The target is a TNase-like domain-containing protein from Oscillatoriales.

Target sequence: MKMKVAFITDGDTIGVICPSQFEGNKRLRLVGIDCPERKSVEGQIARDYTYSLCPPNQEIKVVLVTGDRHWGRLVGAVYIEEGIYVNELIVSAGWARAVPEFQIQTPQWERIVKAEEWAKRRKLGIWAEGANSRGSQYK

Starting nanobody, numbered sequentially like the target: QVQLQESGGGLVQAGGSLRLSCAASGNISSKDNMGWYRQAPGKEREFVAGISLRYTYYADSVKGRFTISRDNAKNTVYLQMNSLKPEDTAVYYCAAQDPLKLYDYWGQGTQVTVSS

A model of the two together, with the target as the first chain:
């Protein structure tokens, strides 16, 4: 399903426009990953990283996991040109954790886990020494 | 293919400064992570400093003394090392990480020796 980016809220949440499906903007949560809280330094970096992949007005492909309006937002996997999996790329760059509780709902979950392991071994981003005792609060 | 070439290593007295450079050739995206690692004799390679987009981060042992920076126009990453201590003696390796392909590129290393 094609959508357009309206804004970036934080590293794992973006605003999207899809006039064929809904009026105005909706929030879209990137399934299966968890970025640091946006008020933290690491959260601001994660938000900037997501912005660099999906700037406002960018066309994206979304695979919706749930469309339940009772939660007030969409949940899904985001792809940009040439099939680049945005959820995975944020993780492999070191700016999000994998969230095992969403394994079944997350497309290509094995890639997310591999991306996390790859980033951890290299101490990228949130995995750097001293960066992280607070990571658990973003779950 | 990406190739990394370090320069700027050498012998320096404790308290001195050195500036390492890492020139990258080939296709490096500004979204790739670049960083410095070091390995002292008999020890495992350890992280020193990294840069992603415009954000920098450091191992606790070098924080406040070392500064990483990047010149995207020249595809070059720098490590300014101040207040050097004998325990900073190591081979320093430049690395680049491609998070899209899950791949590392490494330089051959440059020796830094800090004498008392």
């Amino acid at each position: 399903m094609k959508m357009k980016v309206a804004f970036i809220t934080d590293g794992d949440t973006i605003g999207v426009i899809c006039p064929s499906q809904f009026e105005g903007n909706k929030r879209l949560r990137l399934v299966g990953i968890d970025c640091p809280e946006r008020k933290s330094v690491e959260g601001q970096i994660a938000r900037d990283y997501t912005y660099s992949l999906c700037p406002p007005n960018q066309e994206i492909k979304v695979v919706l996991v749930t469309g339940d309006r009772h939660w007030g937002r969409l949940v899904g996997a985001v792809y940009i040109e040439e099939g680049i999996y945005v959820n995975e790329l944020i993780v492999s760059a070191g700016w999000a954790r994998a969230v095992p509780e969403f394994q079944i709902q997350t497309p290509q979950w094995e890639r997310i886990v591999k991306a996390e392991e790859w980033a951890k071994r290299r101490k990228l981003g949130i995995w750097a020494e001293g960066a992280n005792s607070r990571g658990s609060q973003y779950k | 293919q990406v190739q990394l070439q370090e320069s700027g290593g050498g012998l320096v007295q404790a308290g001195g400064s050195l500036r390492l450079s890492c020139a990258a050739s080939g296709n490096i995206s500004s979204k790739d992570n670049m960083g410095w690692y070091r390995q002292a004799p008999g020890k495992e390679r350890e992280f020193v400093a990294g840069i992603s987009l415009r954000y920098t981060y450091y191992a606790d042992s070098v924080k406040g003394r070392f500064t990483i920076s990047r010149d995207n126009a020249k595809n070059t990453v720098y490590l300014q090392m101040n207040s050097l201590k004998p325990e900073d003696t190591a081979v320093y390796y430049c690395a680049a990480q491609d998070p899209l392909k899950l791949y590392d590129y490494w330089g051959q290393g440059t020796q830094v020796t800090v004498s008392s």

All structures and binding effects here are computed rather than measured, and may be mistaken.

How does binding shift, if at all, with the binder substitutions Lys31 to Arg, Tyr57 to Leu and Pro99 to Ala? On the target, Lys31 (CDR1) touches Ser52 and Leu53, Tyr57 (CDR2) touches Gly125 and Ala128, and Pro99 (CDR3) rests against Leu89, Ser92 and Ala93.

Prediction: It shifts sharply downward, and the starting design remains the running best. No reliable binding arrangement emerges. Losing both rings may cost surface contact.

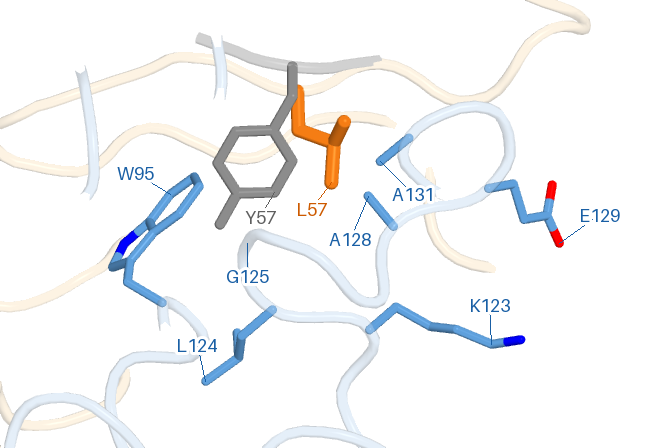
Tyr57 to Leu, overlaid on the earlier pose near target Gly125 and Ala128, with the old side chain gray, the new orange and target residues blue. The close-ups each come from a single predicted structure, whose polar contacts are dashed; only those that persist from model to model count as bonds in the text.

Asn33 to Gln, Gln97 to Phe and Pro99 to Ser: good idea or bad idea for binding? Asn33 (CDR1) touches target Leu124, Gln97 (CDR3) touches target Trp118 and Leu124, and Pro99 hydrogen-bonds through its backbone to target Ser92.

Prediction: Good idea; affinity rises, making this the running best. Gln33 reaches the target backbone at Ala93 and Gly125, Phe97 adds contact with target Arg122, and Ser99 adds a hydrogen bond to target Ser92. Longer polar reach and aromatic packing may both help.

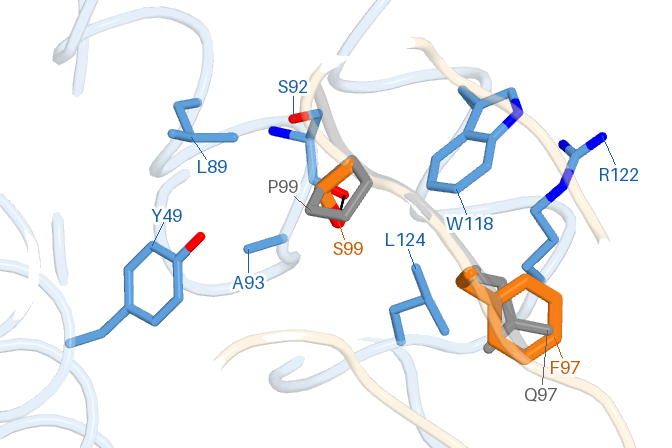
Pro99 to Ser and Gln97 to Phe, with target Ser92, Trp118, Arg122 and Leu124.

With Lys31 to His, Tyr55 to Phe and Tyr58 to Ile, is binding tightened or loosened? Lys31 hydrogen-bonds to the backbone of target Ser52. In CDR2, Tyr55 leans on target Ile45 and Tyr58 grazes target Glu129.

Prediction: Greatly loosened, by the look of it; the running best stands. His31 touches target Tyr49, Ser52 and Leu53, Phe55 adds target Asp48 and Arg134, and the Ile58 backbone bonds to target Ser133. These added contacts leave the loss unexplained.

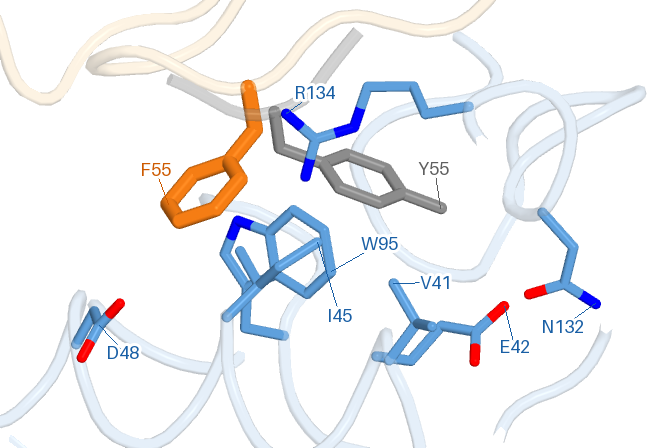
Tyr55 to Phe, with target Ile45, Asp48 and Arg134.

Relative to the running best, is a design with Lys31 to His, Leu53 to Tyr and Leu102 to Phe tighter or looser? Lys31 bonds to target Ser52, Leu53 (CDR2) touches target Tyr49, and Leu102 (CDR3) lies against target Lys114 and Trp118.

Prediction: Much looser, so it is dropped. His31 loses the hydrogen bond, Tyr53 moves to target Ser52, and Phe102 adds target Glu88, Ser92 and Ala115. Burying that glutamate without a polar partner could be costly.

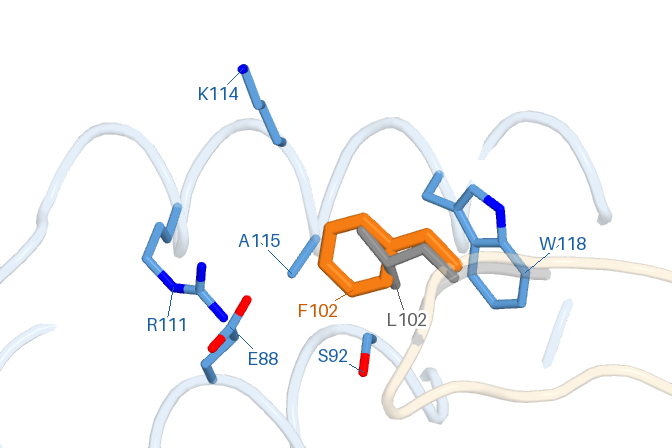
Leu102 to Phe, with target Glu88, Ser92, Ala115 and Trp118.

If Tyr55 to Gln, Tyr58 to Asp and Asp98 to Gly were made, would binding suffer? Tyr55 meets target Ile45, while Tyr58 and Asp98 (CDR3) only skim target Glu129 and Trp118, respectively.

Prediction: Yes, severely, and none is kept. The design finds no dependable placement. Asp58 might repel target Glu129, and glycine might slacken CDR3.

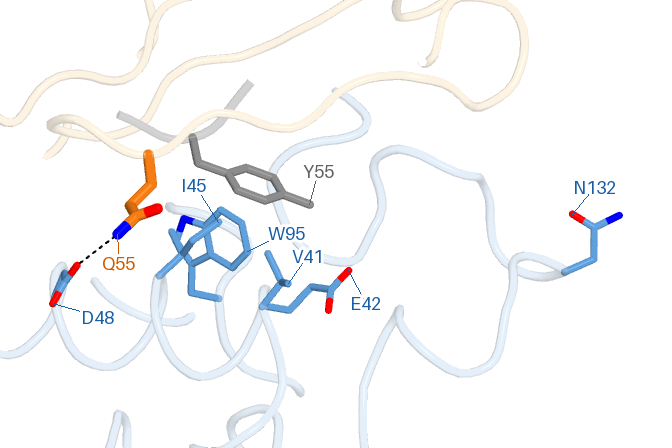
Tyr55 to Gln, with target Val41, Ile45 and Asp48.

Rank Tyr55 to Phe plus Asp104 to Asn against the running best: which is predicted to bind more strongly? Tyr55 touches target Ile45, and Asp104 (CDR3) forms a salt bridge with target Arg122.

Prediction: The running best, by far, and it stays. The variant's position is uncertain. It lacks a hydroxyl and the charge facing target Arg122, and either loss could contribute.

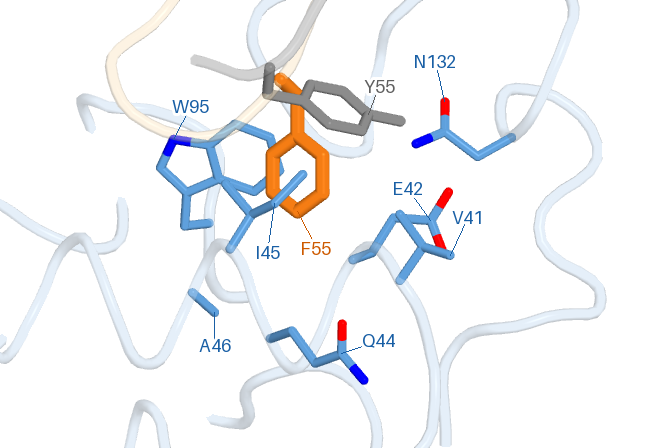
Tyr55 to Phe, overlaid on the earlier pose near target Gln44 and Ile45.

Which way, if any, does binding shift with Leu53 to Arg, Phe97 to Asp and Ser99 to Glu? On the target, Leu53 contacts Tyr49, Phe97 covers Trp118, Arg122 and Leu124, and Ser99 sits against Ser92 and Ala93.

Prediction: Steeply downward, leaving the running best in place. No credible complex forms, plausibly because charged groups must shed water to face largely uncharged surfaces.

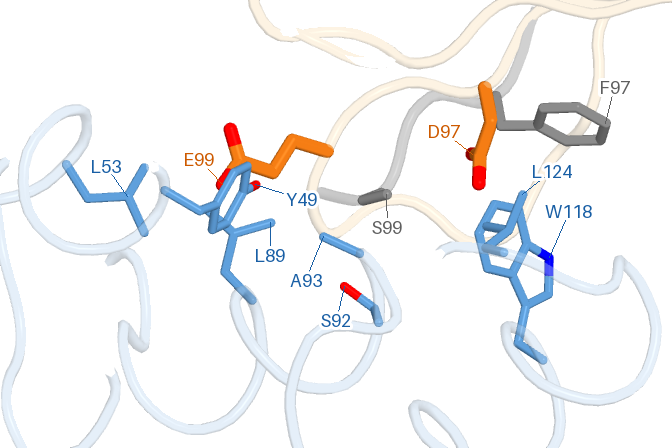
Phe97 to Asp and Ser99 to Glu, overlaid on the earlier pose near target Ser92, Trp118 and Leu124.

Are Asp98 to Asn and Tyr103 to Leu a good or a bad idea for binding? Both CDR3 residues only brush target Trp118.

Prediction: A good idea; affinity rises and both join the running best. The new residues remain just as peripheral, so contacts do not explain the gain. An effect on loop shape is possible.

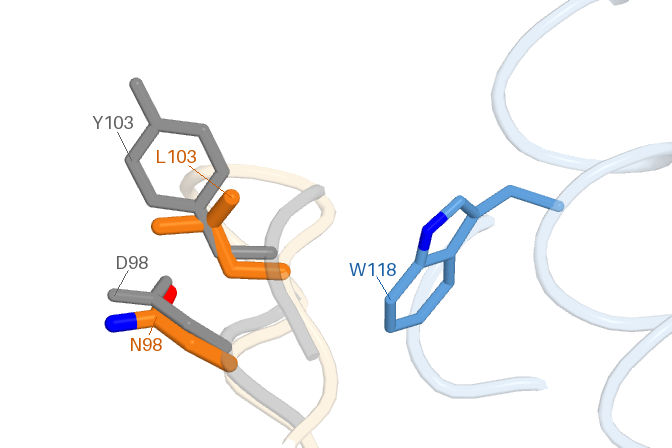
Asp98 to Asn and Tyr103 to Leu, with target Trp118.

Do Ser52 to Val and Lys101 to Arg tighten or loosen binding? Binder Ser52 (CDR2) hardly reaches target Tyr49 and Trp95, and Lys101 (CDR3) has no lasting target contact.

Prediction: They appear to tighten it, and both carry forward. Val52 nestles against the two rings, Gln33 gains a hydrogen bond to target Trp95, and Arg101 stays unengaged. Valine's nonpolar branches probably suit this aromatic patch, although it is not tested alone.

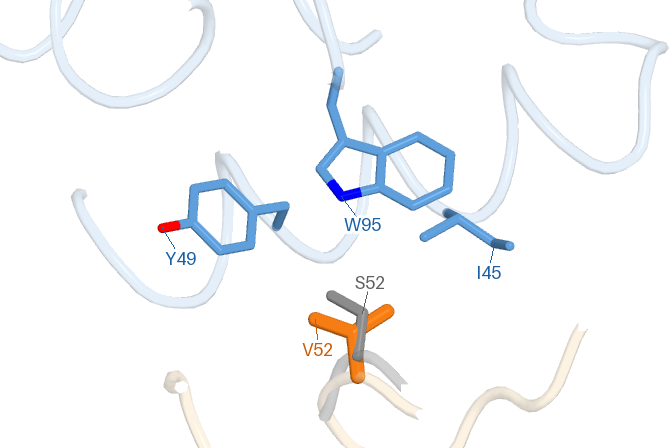
Ser52 to Val, with target Ile45, Tyr49 and Trp95.

Is a design with Tyr58 to His, Phe97 to Gln and Leu103 to Trp tighter or looser than the running best? Phe97 lies across target Trp118, Arg122 and Leu124, while Tyr58 and Leu103 graze target Glu129 and Trp118, respectively.

Prediction: Far looser, and it is set aside. His58 and Trp103 remain marginal. Gln97 bonds to the backbone of target Ser92 but gives up target Trp118 and Arg122, and binder Leu100 leaves target Ile84. The lost packing probably outweighs the new bond.

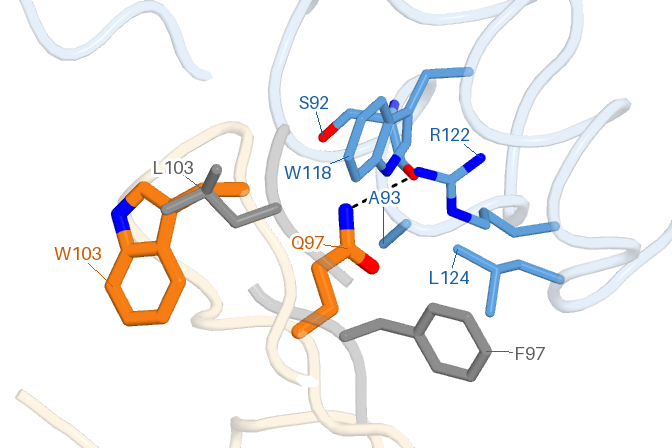
Phe97 to Gln and Leu103 to Trp, with target Ser92, Trp118 and Leu124.

Would binding suffer under Tyr57 to Asp, Leu100 to Thr and Leu102 to Asn? On the target, Tyr57 touches Trp95 and bonds to the Gly125 backbone, Leu100 (CDR3) touches Ile84, and Leu102 meets Lys114 and Trp118.

Prediction: Yes, heavily; the running best is unchanged. The binder has no well-defined seat, perhaps because smaller polar residues cover these hydrophobic patches poorly.

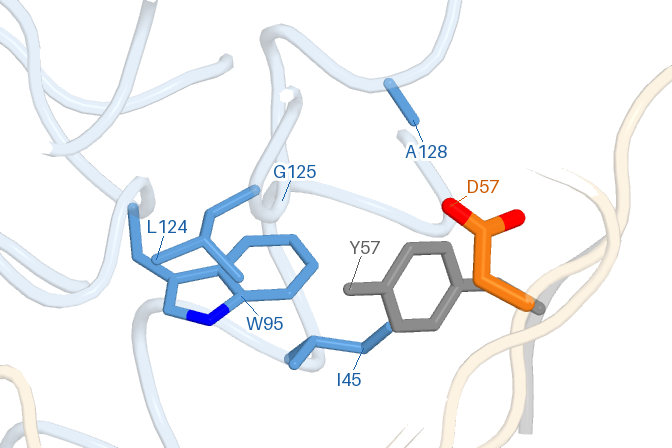
Tyr57 to Asp, overlaid on the earlier pose near target Trp95 and Gly125.

Which is expected to bind more strongly, the running best or a design with Phe97 to Trp and Ser99 to Asn? Phe97 contacts target Trp118, Arg122 and Leu124, and Ser99 bonds to target Ser92 through both backbone and side chain.

Prediction: The running best keeps its place by a wide margin. Trp97 has the same partners, while Asn99 loses the side-chain bond. Both residues are larger, so crowding is possible, but the contacts do not settle it.

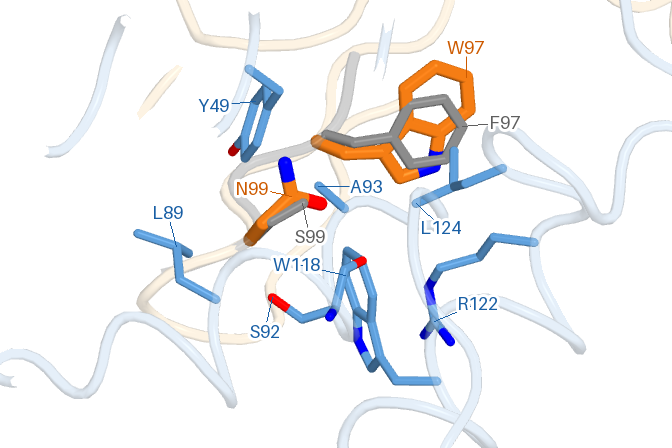
Ser99 to Asn and Phe97 to Trp, with target Ser92, Ala93 and Trp118.

What shift in binding, if any, follows Tyr55 to Trp, Tyr57 to Ile and Asp104 to Gln? On the target, Tyr55 now touches Ile45 and bonds to Asp48, Tyr57 engages Trp95 and Gly125, and Asp104 pairs with Arg122.

Prediction: It hardly shifts, and the running best stays. Trp55 keeps its predecessor's contacts and adds target Gln44, Ile57 retains only target Trp95, and Gln104 hydrogen-bonds to target Arg122. Gains and losses may cancel, and the salt bridge seems replaceable in this combination.

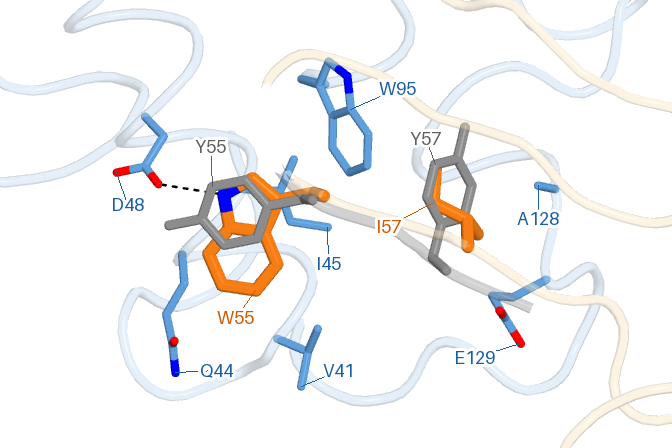
Tyr55 to Trp and Tyr57 to Ile, with target Gln44, Ile45, Asp48 and Trp95.

Arg54 to Lys, Tyr55 to Ala and Asp104 to Phe: good or bad for binding? Arg54 (CDR2) forms a salt bridge with target Asp48, Tyr55 bonds to the same residue, and Asp104 pairs with target Arg122.

Prediction: Very bad; binding drops and none is retained. No trustworthy fit appears. Alanine probably leaves target Ile45 less covered, and phenylalanine offers target Arg122 no hydrogen bond.

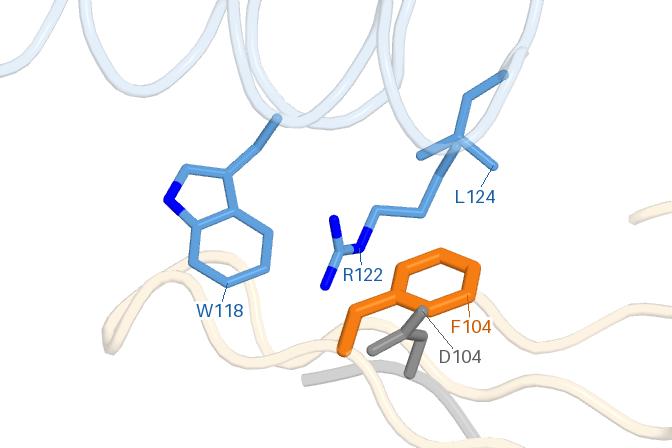
Asp104 to Phe, with target Trp118, Arg122 and Leu124.

With Gln33 to Asp, Tyr55 to Phe and Asp104 to Tyr, does binding tighten or loosen? On the target, Gln33 bonds to Trp95 and the Ala93 backbone, Tyr55 to Asp48, and Asp104 to Arg122.

Prediction: It seems to loosen greatly, so the running best holds. The docking is unresolved. Aspartate cannot donate hydrogen bonds as glutamine does, and the other substitutions may also disrupt polar pairings.

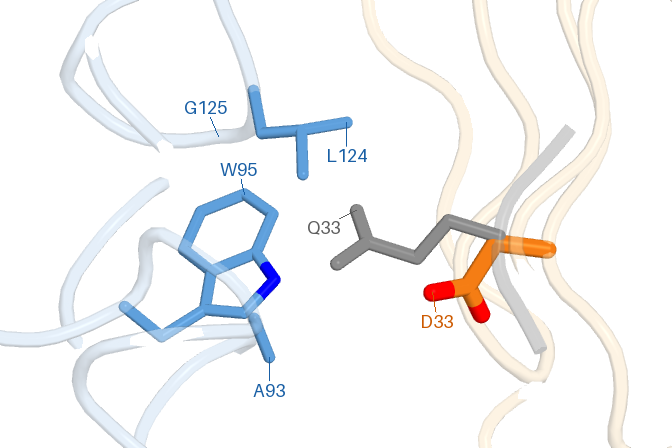
Gln33 to Asp, overlaid on the earlier pose near target Ala93 and Trp95.

Compared with the running best, do Tyr55 to Asp, Ser99 to Pro and Leu102 to Tyr give a tighter or a looser binder? On the target, Tyr55 contacts Ile45 and Asp48, Ser99 contacts Ser92 and Ala93, and Leu102 contacts Lys114 and Trp118.

Prediction: Tighter, and this becomes the running best. Pro99 regains target Leu89. Tyr102 touches target Ser92, Ala115 and Trp118 and bonds to target Glu88, which phenylalanine cannot do. These gains may offset Asp55 sitting near the like-charged target Asp48 and the loss of binder Arg54's salt bridge.

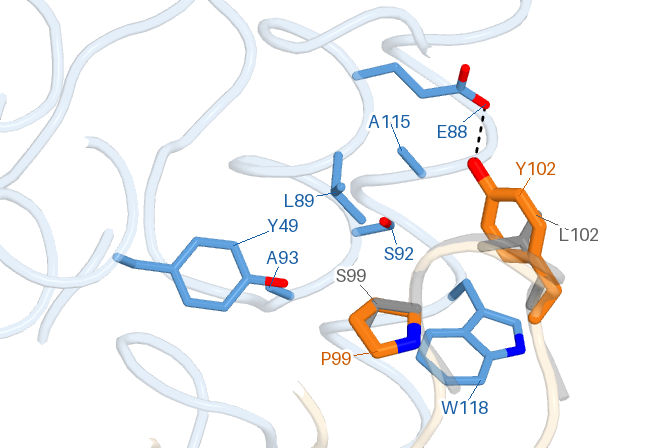
Ser99 to Pro and Leu102 to Tyr, with target Glu88, Leu89, Ser92 and Trp118.

If Leu53 to Asn and Asp104 to Asn were made, would binding suffer? Binder Leu53 now rests against target Asp48 and Ser52, and Asp104 pairs with target Arg122.

Prediction: Yes, greatly, and neither is kept. No convincing complex results. Leucine's packing may be missed, and asparagine, uncharged and shorter than glutamine, may serve target Arg122 poorly.

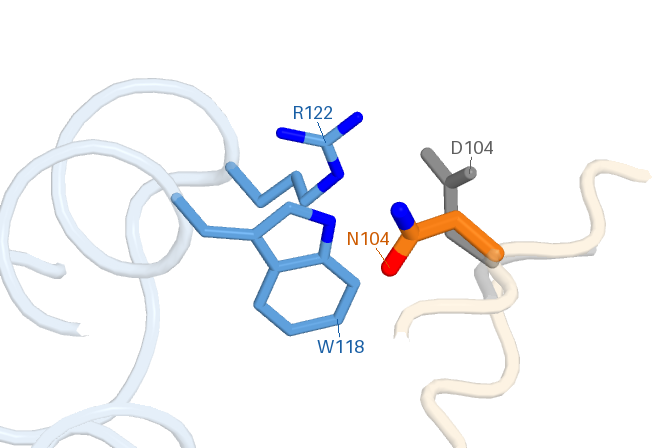
Asp104 to Asn, overlaid on the earlier pose near target Trp118 and Arg122.

The best design overall carries Asn33 to Gln, Ser52 to Val, Tyr55 to Asp, Gln97 to Phe, Asp98 to Asn, Lys101 to Arg, Leu102 to Tyr and Tyr103 to Leu. It is predicted to bind far better than the start, with a confidently modelled interface.

Final sequence: QVQLQESGGGLVQAGGSLRLSCAASGNISSKDQMGWYRQAPGKEREFVAGIVLRDTYYADSVKGRFTISRDNAKNTVYLQMNSLKPEDTAVYYCAAFNPLRYLDYWGQGTQVTVSS

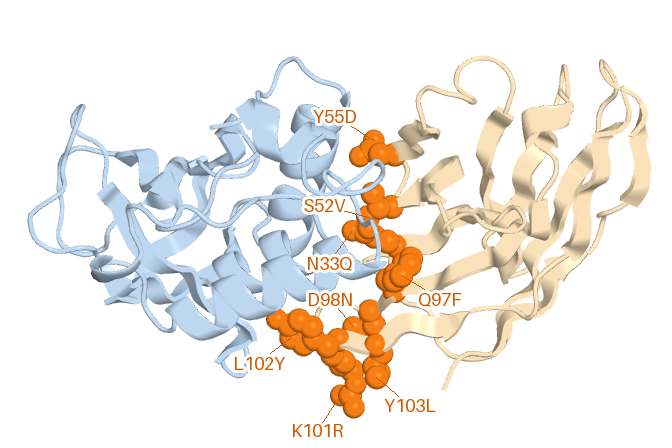
The whole final complex, with the target pale blue, the binder pale orange and side chains that differ from the start as orange spheres.

Substitutions always come in groups, so preferences at single positions are inferences. In CDR3, the predictions favor Phe97 over target Trp118 and Leu124, a compact proline or serine at 99 beside target Ser92, and nonpolar Leu100 against target Ile84 and Leu89. They also favor Tyr102, whose ring meets target Trp118 while its hydroxyl reaches target Glu88. Position 104 suits a polar partner for target Arg122, either aspartate or, in one combination, glutamine.

Around target Trp95, they favor Gln33 for hydrogen bonds, Val52 for nonpolar contact and Tyr57 for both, with binder Lys31 and Leu53 retained near target Ser52. Position 55 shows no simple rule, and its aspartate may be merely tolerated. The predictions argue against charge at binder 53, 97 and 99, small polar residues at 57, 100 and 102, and asparagine or aromatic rings at 104.